# Mutating a minibinder against FeoA

The target is the Fe2+ transport system protein FeoA from Eubacteriales.

Target sequence: MSLNKVEKGKYYKIKSVPDMDILKSLGVRENDTVFKKHTYIWGGPTLLEIDSREIAISNAIASSISVEESEVA

Starting binder sequence: NEEEEGKAVKVFPLGGGNFIVDIDLKKAKWKKIVKIKRKRLREMPKGMKATRRNFKRFIKDYAKLKKEEAARN

All structures and outcomes below are computed predictions, untested by experiment.

## Helix 3, strand 2 and the adjoining loop

The first design makes L65W in the binder's helix 3, where the leucine only grazes target Y40 and L47. Predicted affinity is far lower. The tryptophan lies against target K37, H38, Y40 and L47, but binder N54, R57 and D61 all lose hold of target W42. The large ring probably makes room for itself by shifting the helix.

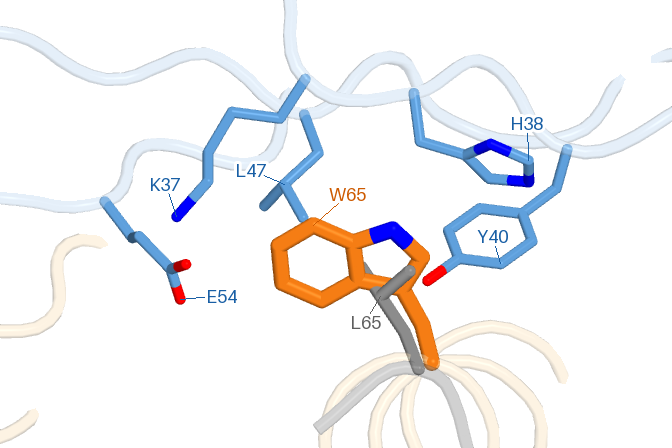
L65W, with the old side chain in gray, the new one in orange, and target K37, H38, Y40, L47 and E54 in blue. Dashes in these pictures mark polar contacts in a single prediction; the description keeps to bonds found in a majority of the models.

K26R changes a loop lysine that rests against target S52. Predicted affinity is essentially unchanged. Arginine makes the same contact, as one might expect of another long, positive side chain.

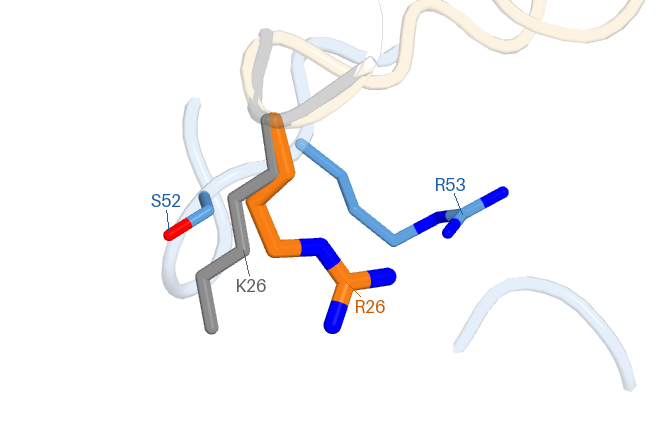
K26R beside target S52 and R53.

In strand 2, F19L replaces a ring that sits on target P45, at a position whose backbone hydrogen-bonds to target S58. The mutation is predicted to impair binding. The backbone bonds survive, but leucine loses the proline contact. Aromatic rings stack well on proline, so that is the likely cost.

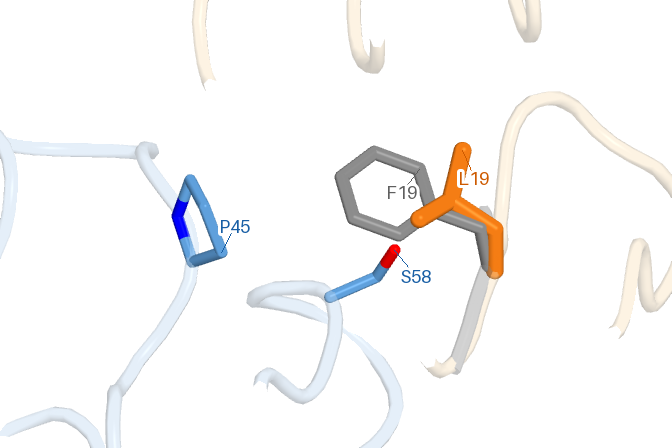
F19L with target P45 and S58.

Next door, I20V shortens a side chain nestled among target I22, L23 and I61. Predicted affinity hardly moves. Valine only brushes this hydrophobic patch, while binder N18 picks up target I61, so a snug fit at position 20 seems dispensable.

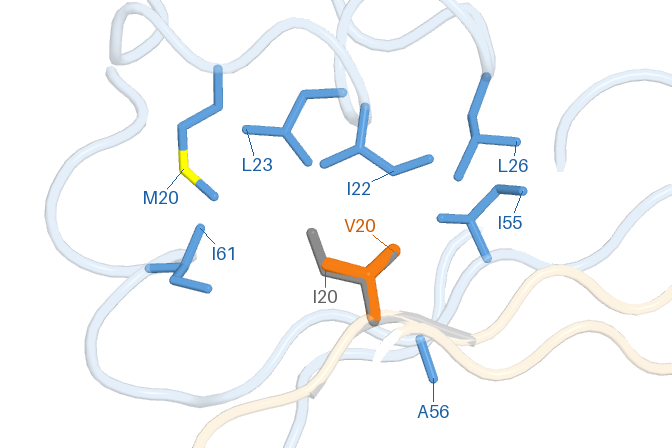
I20V among target I22, L23, L26 and I61.

## Helices 2 and 3

K37L replaces a lysine in the binder's helix 2 that has no lasting contact with the target. Predicted affinity increases, and this design becomes the incumbent. The leucine does not engage the target either. Elsewhere, binder D24 gains a salt bridge to target R53 and binder L65 meets target H38, while binder N54 leaves target W42. Leucine may stabilize the binder's own fold, but the contacts do not establish a cause.

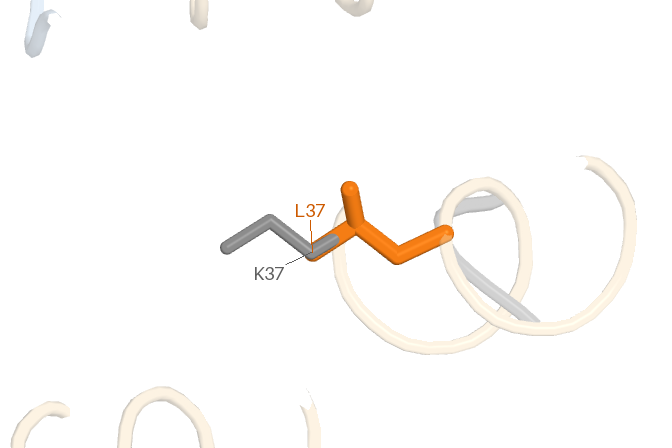
Binder mutation K37L, with no target residue near enough to draw.

With K37L carried forward, K66A removes a helix 3 lysine that pairs with target E54 but also lies near the positive target K37. The change is expected to be neutral. Alanine makes neither interaction, so the lost attraction and the relieved repulsion may cancel.

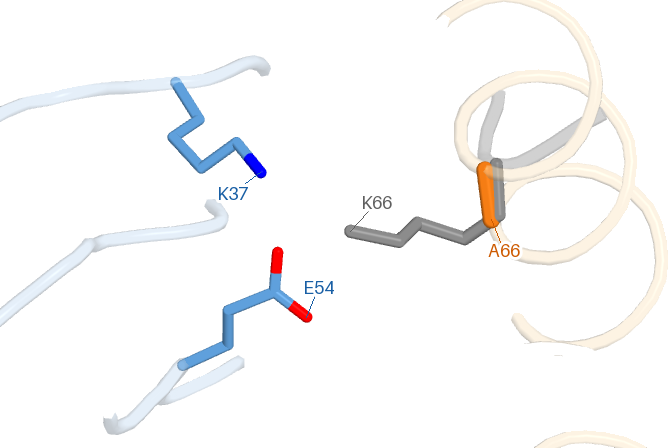
K66A near target K37 and E54.

R57F+D61P+Y62R reworks the same helix. Binder R57 leans on target W42, D61 touches target Y40 and hydrogen-bonds to W42, and Y62 covers target L47 and E54, with a hydrogen bond to the latter. This is expected to be a much weaker binder. F57 contacts target G44, P61 scarcely reaches Y40, and R62 forms a salt bridge with E54 but loses the tyrosine's packing. Both a proline within the helix and the missing ring are plausible causes, and this design cannot separate them.

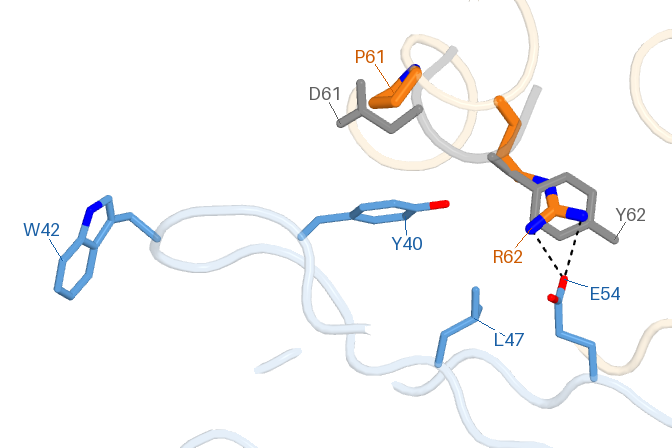
Y62R and D61P with target Y40, W42, L47 and E54.

R57V alone replaces the arginine lying against target W42. Predicted affinity stays about level. Valine settles against target I41 instead, which suggests that the arginine's contact is replaceable.

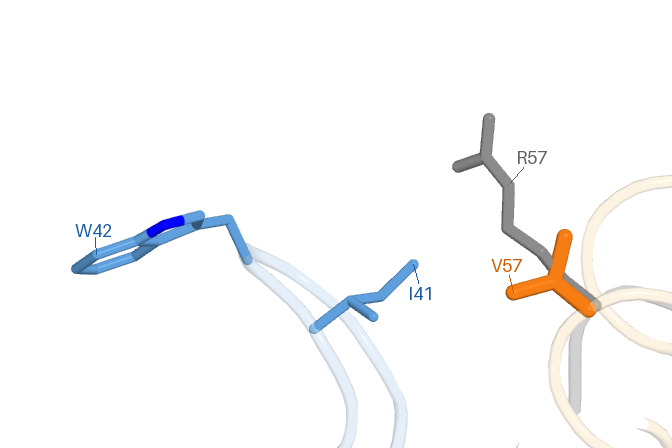
R57V beside target I41 and W42.

## The strands and their neighbors

I20L reshapes the isoleucine that meets target I22, L23 and I61. No real change in binding is predicted. Leucine keeps the first two and trades I61 for target L26 and I57. Taken with valine, this suggests a patch that accepts several aliphatic shapes.

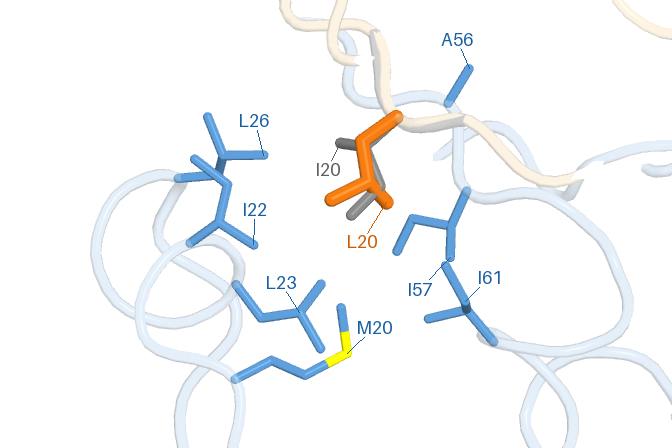
I20L among target I22, L23, L26, I57 and I61.

F12V+L14M+L25A spans strand 1 and the loop. Binder F12 contacts target I22, L14 skims target M20 and I61, and L25 lies against target E54 while its backbone bonds to target S52. Predicted affinity decreases. Methionine sits more firmly on M20 and I61, but V12 loses the target and A25 keeps only its backbone bond. The two truncations together may cost more than methionine returns.

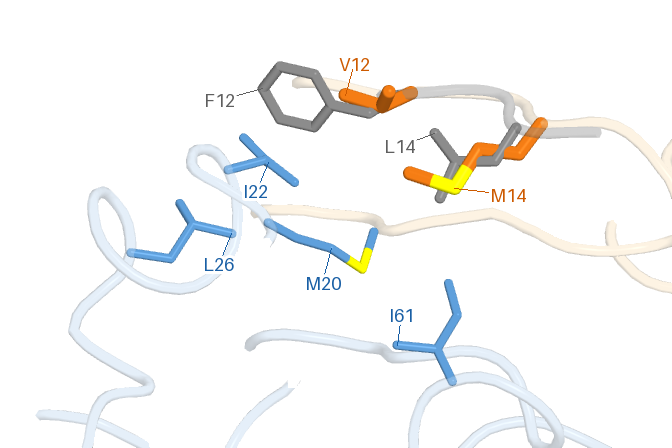
L14M and F12V with target M20, I22, L26 and I61.

L25F puts a ring in place of that same leucine beside target E54. Predicted affinity is about the same as the incumbent's. Phenylalanine retains the backbone bond and the E54 contact and also presses against target S52, so the extra bulk apparently fits without adding much.

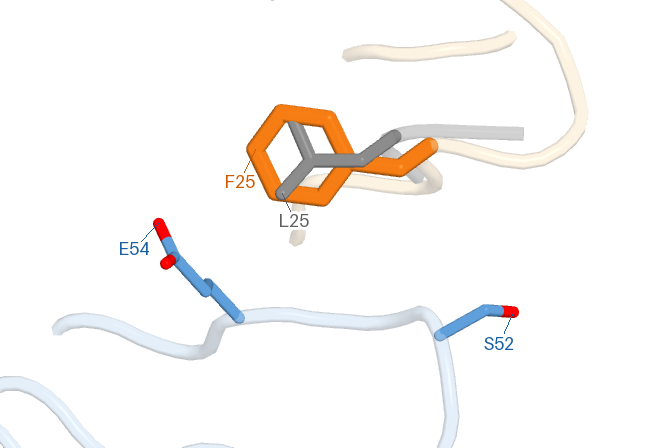
L25F beside target S52 and E54.

In N18L+V21N+E69T, the original N18 touches target S58, V21 both contacts target A56 and pairs with its backbone, and E69 in helix 3 forms a salt bridge with target K37. The combination is predicted to impair binding severely. The binder can no longer be placed reliably, so there are no new contacts to interpret. A polar asparagine in the middle of the paired strand is a reasonable suspect, though it is never tried alone.

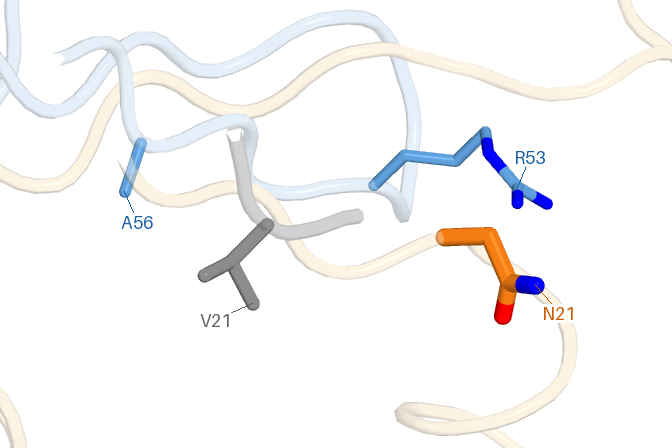
V21N, laid onto the incumbent's pose, with target R53 and A56.

L25V tries a smaller, branched residue where leucine meets target E54. It is expected neither to help nor to hurt. Valine preserves the backbone bond and touches both target S52 and E54, which seems enough to stand in for leucine.

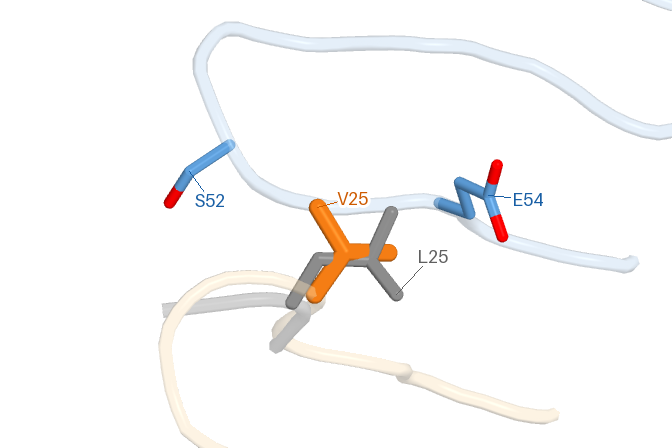
L25V beside target S52 and E54.

L14I alters the strand 1 leucine at the fringe of target M20 and I61. Predicted affinity holds steady. Isoleucine is just as loosely engaged, so there is probably little to gain or lose.

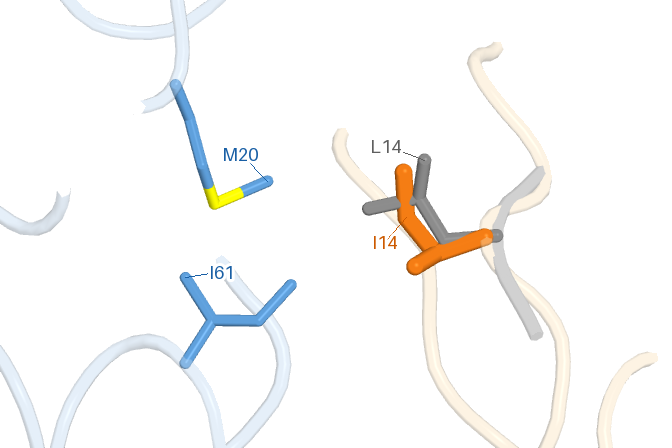
L14I near target M20 and I61.

I23E changes a strand 2 residue that pairs with the backbone of target E54 and also lies against that residue. Predicted affinity decreases sharply. The backbone bond persists, but the new carboxylate sits close to that of E54. The likely trouble is that strand pairing holds two negative charges side by side where there was a nonpolar contact.

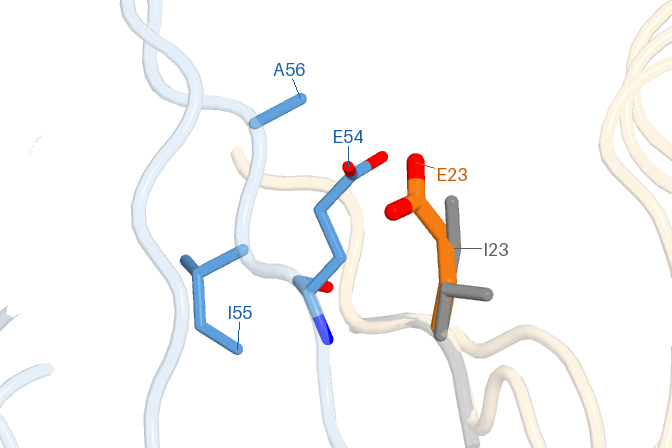
I23E with target E54, I55 and A56.

L14V+D22H+Y62V involves both strands and helix 3. Binder L14 lightly touches target M20 and I61, D22 forms a salt bridge with target R53 and contacts target L26 and I55, and Y62 engages target L47 and E54. Predicted affinity is much lower. V14 rests on M20, H22 keeps the aspartate's neighbors without the salt bridge, and V62 merely grazes target Y40. Binder D24 and K66 lose their salt bridges too. Lost charge pairing and the missing tyrosine could both contribute.

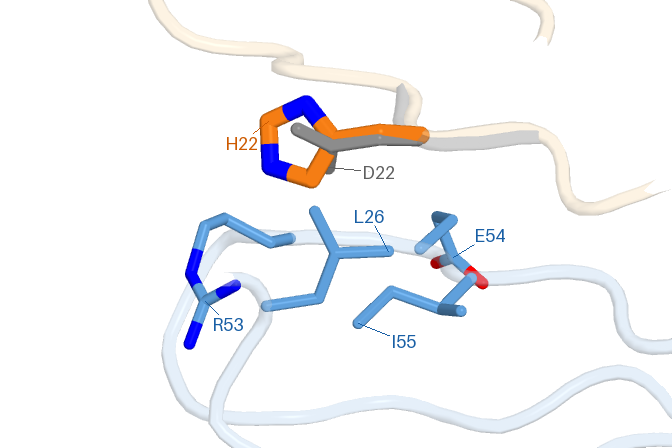
D22H with target L26, R53, E54 and I55.

N18S shortens the strand 2 asparagine that sits against target S58. Binding is predicted to be much the same. Serine has only glancing contact with target S58, A60 and I61, so the asparagine side chain probably contributes little.

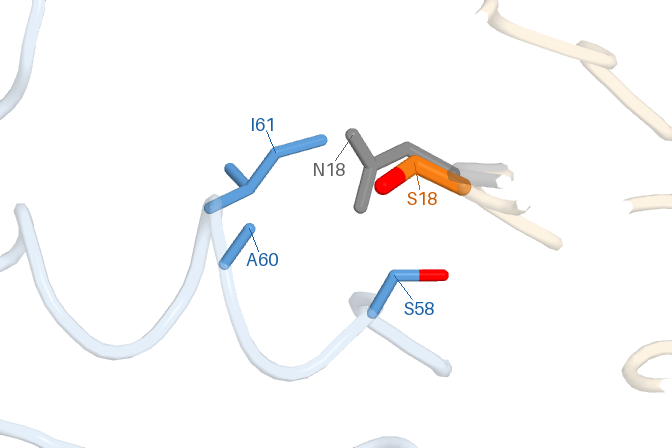
N18S near target S58, A60 and I61.

## The loop and the helical face

L25K+I36L+L65D changes the loop leucine on target E54, a helix 2 isoleucine with no persistent target contact, and the helix 3 leucine on target H38. Predicted affinity is higher, and this design becomes the incumbent. K25 keeps the backbone bond to target S52, lies along S52 and E54, and reaches target E49 for a salt bridge, although it also nears target K37. D65 hydrogen-bonds to target Y40, and L36 stays off the interface. Binder D24 gains a hydrogen bond to S52, while binder E69 loses both its pairing with target K37 and its unfavorable approach to E54. The new polar interactions plausibly explain the gain, but no single mutation can be credited.

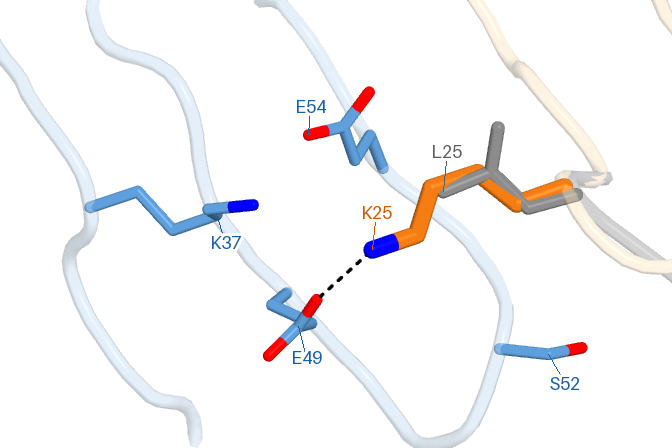
L25K with target K37, E49, S52 and E54.

On that background, R57H replaces the arginine resting on target W42. Predicted affinity is little changed. Histidine makes no stable contact with the target, again suggesting that this position carries little of the interface.

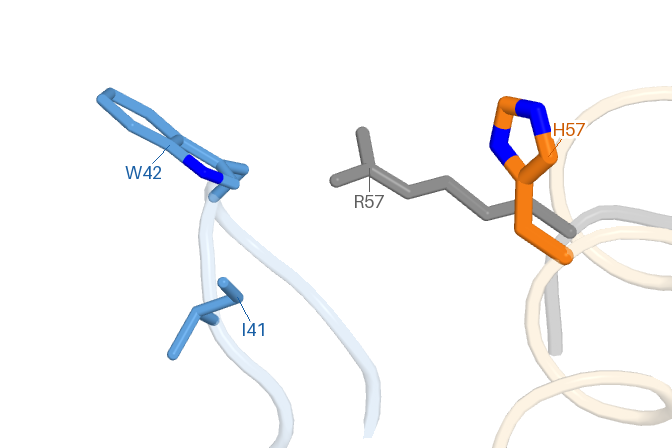
R57H near target I41 and W42.

## The interface as a whole

The best design is K37L+L25K+I36L+L65D. It is expected to be a much stronger binder than the starting design, and its interface is modelled with confidence.

Final binder sequence: NEEEEGKAVKVFPLGGGNFIVDIDKKKAKWKKIVKLLRKRLREMPKGMKATRRNFKRFIKDYAKDKKEEAARN

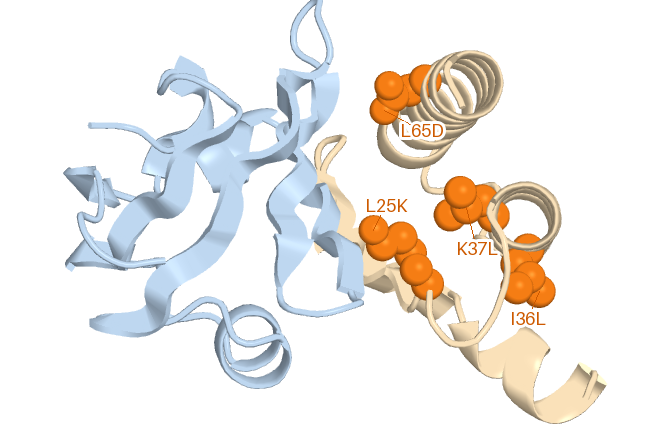
The final complex, with the target in pale blue, the binder in pale orange, and side chains that differ from the start as orange spheres.

The predictions favor a binder that pairs a strand with FeoA, with the backbones of binder positions 19, 21, 23 and 25 bonded to target S58, A56, E54 and S52. Along that strand they favor an aromatic ring at 19 for target P45, an aliphatic residue at 20 for the patch around target L23, and a nonpolar residue at 23 beside target E54. Binder F12, V21, D22 and Y62 also look worth keeping, though that evidence comes only from combined mutations. In helix 3, binder F58 covers target Y40, P45 and A56, but is never varied.

At the edges, the favored combination has lysine at 25 reaching target E49 and aspartate at 65 bonding to target Y40, with leucines at binder 36 and 37 off the interface. Binder positions 14, 18, 26, 57 and 66 tolerate the single substitutions tried. The predictions argue against a negative charge at 23 and a bulky ring at 65 and, less certainly, against a polar residue at 21 or a proline within helix 3.